The target is a tyrosine-type recombinase/integrase from Enterobacteriaceae, possibly a single domain of it.

Target sequence: TGYTGSVITKTATQIIMLTGVRTQELRFACWEDIDFDKKLWEIPAEAMKMKRPHIVPLPDQVIALFKQLEPISKHHPLVFIGRNDPRKPISKESIN

The binder is a nanobody, starting from: QVQLVESGGGLVQAGGSLRLSCAASGSISRFLRVGWYRQAPGKQRELVAAIRISGKIHYADSVKGRFTLSRDNAKNTVYLQMNSLKPEDTAVYYCNVIDGPTYWGQGTQVTVSS

Here is the predicted structure of the unmutated complex.
């Protein structure tokens, strides 16, 4: 879990840098929100208390980063599962 | 802490129907997302269907058109109506909730015989 936690944190940082999404949008990402065919990430309105969902187009580089995490967390709802508890997202402190 | 209790599993012949229920200890109308996963022997757990607090529903491609997810807020219960069942639908079905952390039920076995 320590090794996979490091991979998750590193990948999360790369995705933020490449997409510019907010930390809370990333931390609470769910696998069903990522459309690999259309290369879109639909951030639901309730996740950020917005009136409408936020649609983030994903370049191929970012798609590859999400796919890197599939064997690690796709059997959980959250993409970026916590190091010590996969029921929780990675912490804000992990993403610097 | 959220407690989830699944029911409705069983043995059914191919082509048959079952209705799964997931009763929650909290108000399901406040949960960000409630859903069903399943795990067949030797496979990883996979998402079957989920309903978001907005009412938006997502189905896995393998069940689309055959399964219907619904919720009854008054009973704090989510239902999965499974029609046209196939042997490949055989799995333990787990209820799952996102309410900050995620929470899982204990699972209910569904077995579809040919």

The site has an acidic side, around target E32, D33, E42 and E46, and a stretch where P77 and L78 lie near the basic R87 and K88. Numbering runs sequentially along each chain rather than by an antibody scheme, and mutations are always in the binder. Nothing here is assayed: structures and effects on binding are all model predictions. Each mutant is built on, and compared with, the incumbent, the best design so far.

The first mutant has I to S at position 53 (CDR2) and T to V at position 102 (CDR3). I53 rests on target E46, while T102 lies against P77, L78 and R87 and shares a backbone hydrogen bond with R87. Predicted binding improves, and this becomes the incumbent. S53 only grazes E46, and V102 keeps all of threonine's contacts. Valine may suit the nonpolar P77 and L78 better, but either mutation could be responsible.

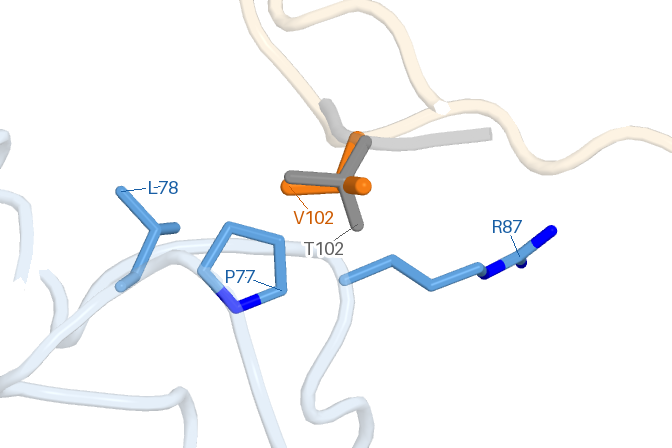
T to V at position 102 beside target P77, L78 and R87, with the old side chain gray, the new one orange and target residues blue. Dashes in these pictures mark polar contacts in a single prediction; the text counts only contacts that most of the models share.

Next come K to Y at position 56 (CDR2) and I to M at position 98 (CDR3). K56 forms a salt bridge with target E42, and I98 brushes C30, P77 and L78. The mutant is predicted to perform like the incumbent, which stays. Y56 loses the bridge while M98 settles against C30 and L78, so these changes are either minor or offsetting.

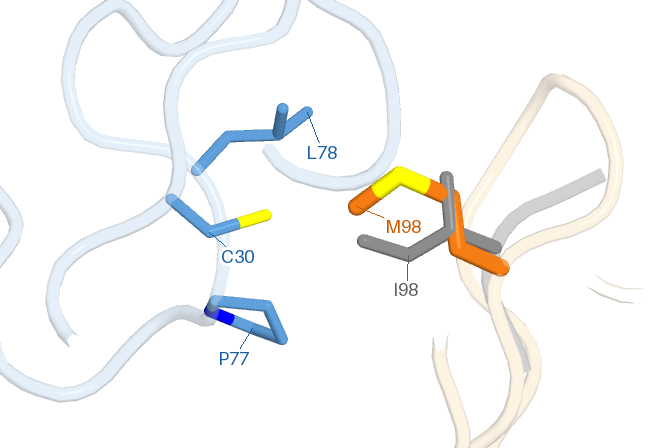
I to M at position 98, with target C30, P77 and L78.

Two CDR2 mutations follow, R to Y at position 52 and H to K at position 58. R52 pairs with target D33 and E46 and lies on P44; H58 contacts E32. The pair seems to hurt predicted binding badly and is dropped. The model cannot place this binder reliably, so there are no new contacts to interpret.

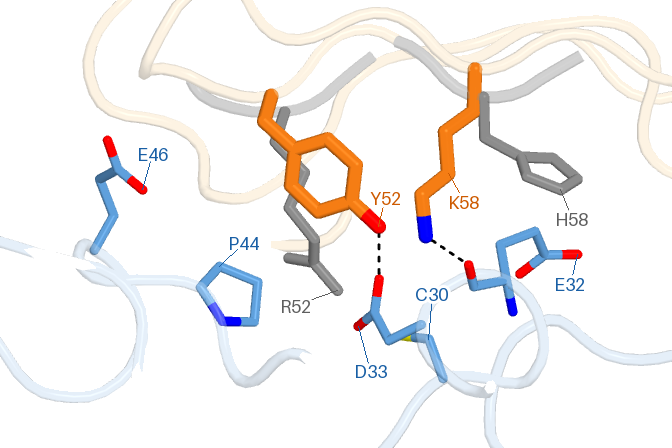
R to Y at position 52 and H to K at position 58, with target E32, D33, P44 and E46.

In CDR1, the next mutant has R to S at position 30 and V to T at position 34. R30 hydrogen-bonds to the backbone of target E46, and V34 makes no stable contact. With both made, recognition should continue about unaltered, so the incumbent stands. Neither new residue engages the target, suggesting that the hydrogen bond contributes little.

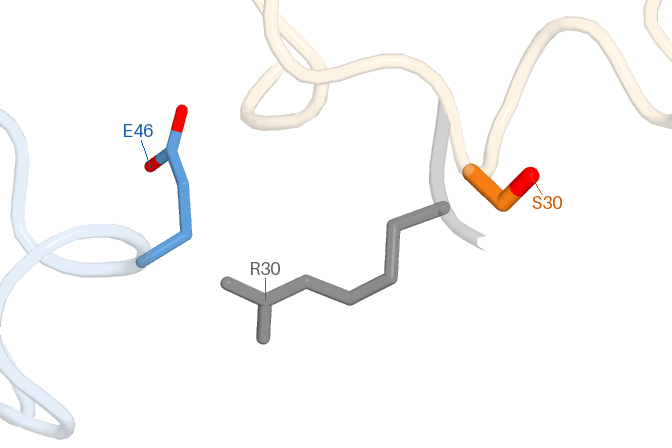
R to S at position 30, with target E46.

R to Y at position 52 now comes with N to I at position 96 (CDR3). R52 bridges to target D33 and E46, and N96 skims P77. Together they seem to diminish modelled affinity sharply and are discarded. Y52 hydrogen-bonds to D33 and keeps P44, I96 meets P77, and binder R45 and H58 lose their contacts. A neutral hydroxyl is probably a poor substitute for a positive charge among carboxylates.

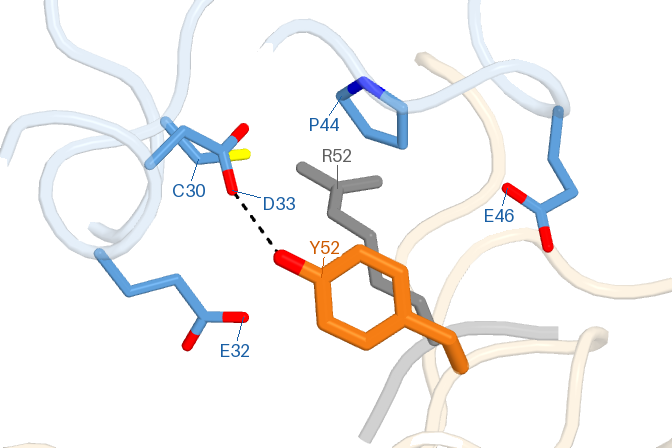
R to Y at position 52, with target D33, P44 and E46.

The next mutation is P to R at position 101 (CDR3), where proline makes only glancing contact with target R87 and K88. The computed call is improved binding, and the mutant becomes the incumbent. R101 lies against both residues, despite bringing its charge close to R87. This lone mutation earns the credit, perhaps because packing along the long side chains outweighs the repulsion.

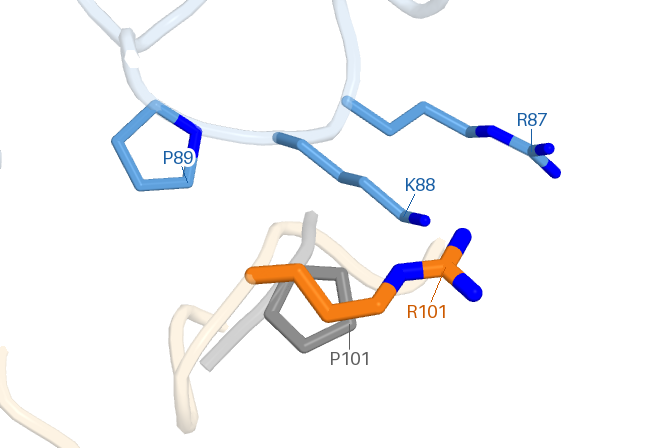
P to R at position 101, with target R87, K88 and P89.

R to Y at position 30 is then paired with G to S at position 100 (CDR3). R30 has no lasting contact in this incumbent, and G100 grazes target F28 and P89. Predicted binding is reduced, and neither is kept. Y30 reaches E46 and S100 touches what glycine did, so the contacts do not explain the loss.

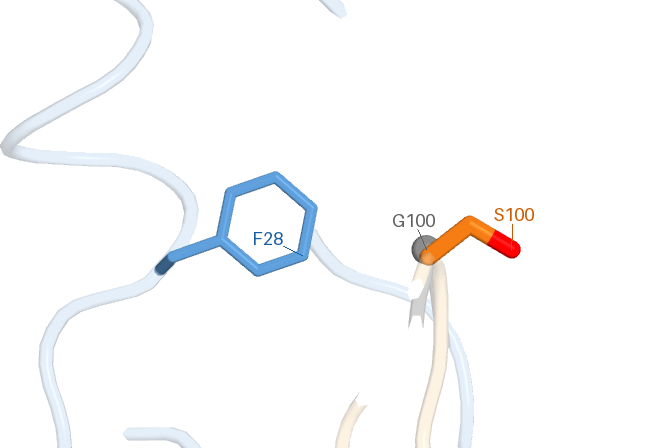
G to S at position 100, with target F28.

Next are L to G at position 32 (CDR1) and R to H at position 101. L32 sits on target P44, and R101 on R87 and K88. This binder is predicted to underperform the incumbent and is set aside. G32 loses its contact and H101 keeps only K88, while binder R52, K56 and H58 also shed some packing. Both new side chains cover less of the target, and either could account for the decline.

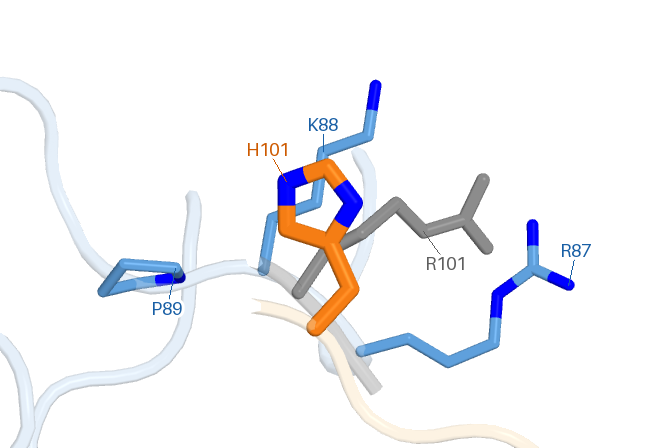
R to H at position 101, with target R87, K88 and P89.

The following mutant has S to K at position 53 and V to I at position 102. In the incumbent, S53 hydrogen-bonds to target E46, and V102 lies on P77, L78 and R87. The pair seems not to matter for predicted binding and is not adopted. K53 rests on E46 without forming a salt bridge, and I102 reproduces valine's contacts, so both positions appear to allow some latitude.

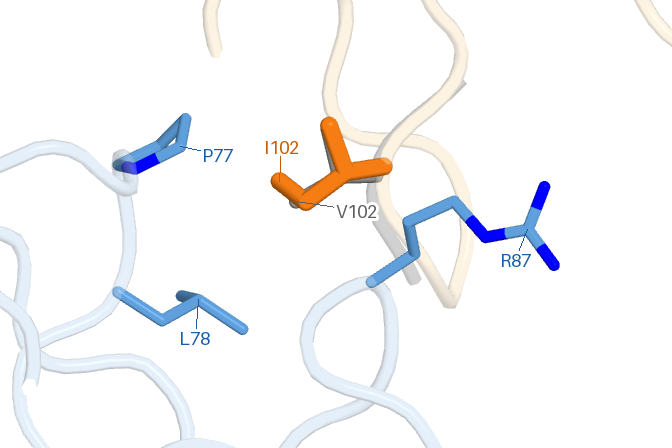
V to I at position 102, with target P77, L78 and R87.

R to H at position 52 is combined with V to M at position 102. R52 holds target D33 and P44, and V102 holds P77, L78 and R87. Should both be made, recognition is expected to deteriorate severely, so the incumbent remains. No dependable binding mode emerges. Histidine, shorter and mostly uncharged, may fail to replace arginine, though methionine could share the blame.

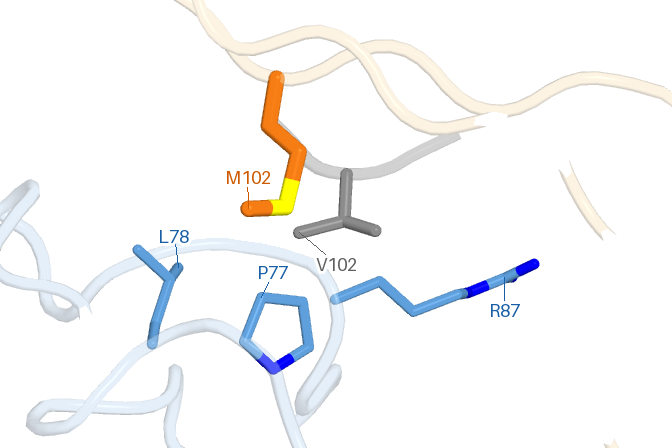
V to M at position 102, with target P77, L78 and R87.

R to Y at position 52 and H to K at position 58 return, now alongside R101. R52 contacts target D33 and P44, and H58 contacts E32. The mutations seem to diminish predicted affinity greatly and are rejected. This time contacts can be read: Y52 hydrogen-bonds to E32 and D33, and K58 forms salt bridges with D33 and E42. A nearby lysine apparently cannot stand in for R52, and more contacts need not mean a better design.

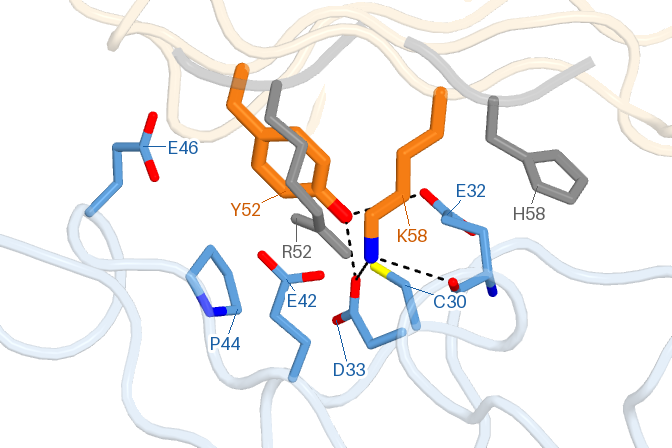
R to Y at position 52 and H to K at position 58, with target E32, D33, E42 and P44.

Back in CDR1 come F to Y at position 31 and R to N at position 33. F31 makes no consistent contact, while binder R33 lies against target C30 and forms a salt bridge with E32. The computed call is weakened binding, and the incumbent holds. Y31 stays off the target and N33 hardly reaches C30 or E32, making the lost bridge the likelier cause.

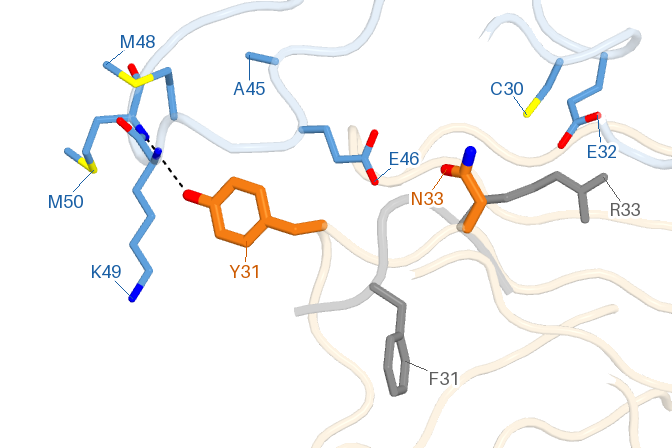
R to N at position 33 and F to Y at position 31, with target residues including C30, E32 and E46.

The next mutant carries R to N at position 30 and K to V at position 56. R30 is clear of the target, and K56 pairs with target E42. Predicted binding is essentially unchanged, as is the incumbent. Neither N30 nor V56 makes a stable contact. Lost again without evident cost, the K56 salt bridge looks dispensable.

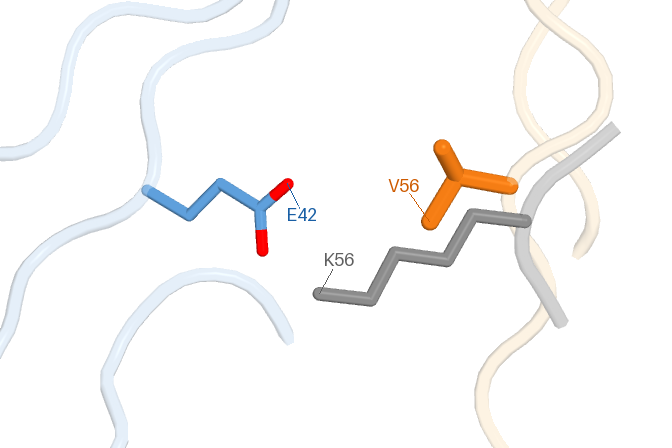
K to V at position 56, with target E42.

K to R at position 56 then accompanies I to Y at position 98. K56 bridges to target E42, and I98 lightly touches F28, C30, P77 and L78. The binder bearing both is predicted to underperform the incumbent and is dropped. R56 preserves the bridge, and Y98 presses on C30 and L78. Methionine made those same contacts without a net loss, so the rigid ring may fit poorly, though it is not tested alone.

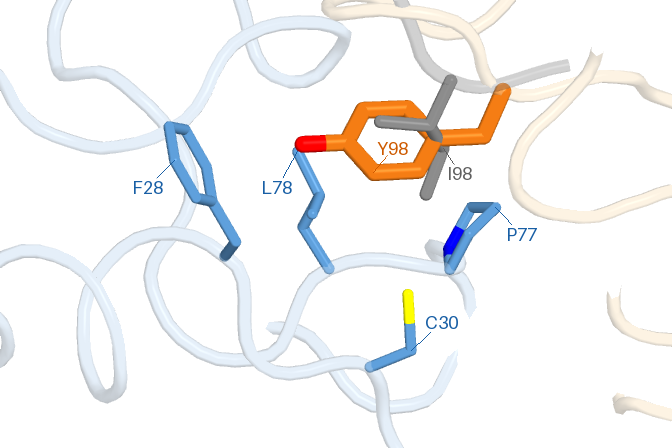
I to Y at position 98, with target F28, C30, P77 and L78.

Another CDR1 pair is L to F at position 32 and V to I at position 34. L32 touches only target P44, and V34 has no regular partner. The pair seems to help predicted binding and gives a new incumbent. F32 spreads across F28, P44, E46 and A47, while I34 stays off the target. Binder R33 also gains a salt bridge to D33, and R52 a hydrogen bond to the E42 backbone. The broader ring is the plausible source, although I34 may help shape the loop.

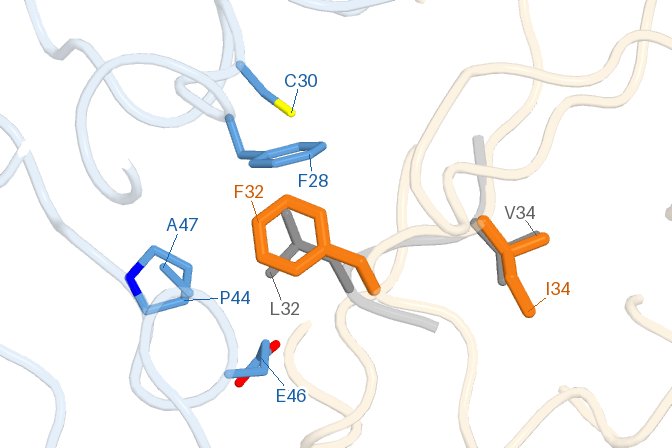
L to F at position 32 and V to I at position 34, with target F28, P44, E46 and A47.

R to T at position 52 is tried with I to T at position 98. R52 now bridges target D33 and E42 and lies on P44, and I98 rests on F28. With both made, recognition is expected to deteriorate drastically, and the incumbent is retained. T52 loses the target, T98 only brushes C30, P77 and L78, and binder F32 loses F28, P44 and A47. Removing the arginine may unseat the neighboring packing too.

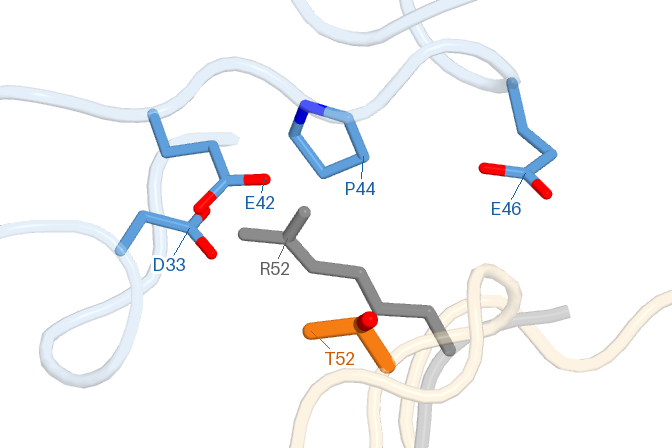
R to T at position 52, with target D33, E42, P44 and E46.

The best design overall carries F32, I34, S53, R101 and V102. It is predicted to bind far better than the start, with a confidently modelled interface.

Final sequence: QVQLVESGGGLVQAGGSLRLSCAASGSISRFFRIGWYRQAPGKQRELVAAIRSSGKIHYADSVKGRFTLSRDNAKNTVYLQMNSLKPEDTAVYYCNVIDGRVYWGQGTQVTVSS

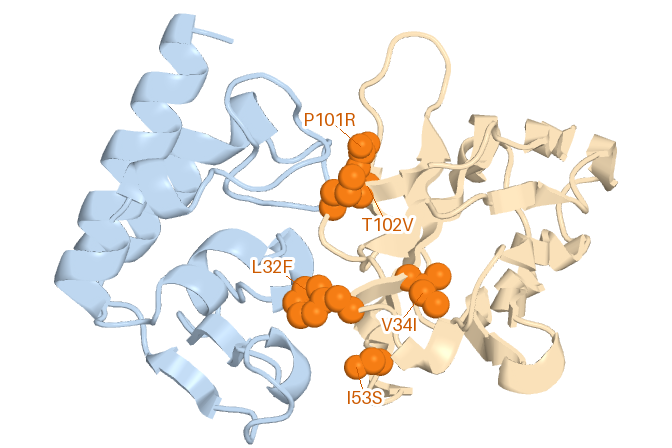
The final complex, target pale blue and binder pale orange, with side chains that differ from the start as orange spheres.

Against the acidic side of this target, the predictions favor arginines at binder positions 52 and 33, facing E32, D33 and E42. Every mutant lacking R52 fares far worse, though each also carries a second mutation. They also favor an aromatic ring at 32 over target F28 and P44, a long arginine at 101 along R87 and K88, and valine or isoleucine at 102 against P77 and L78, with its backbone bond to R87 intact. Positions 30, 53 and 56 appear more forgiving. The predictions argue against neutral replacements at 52 or 33 and, less certainly, against smaller side chains at 32 or 101 and tyrosine at 98.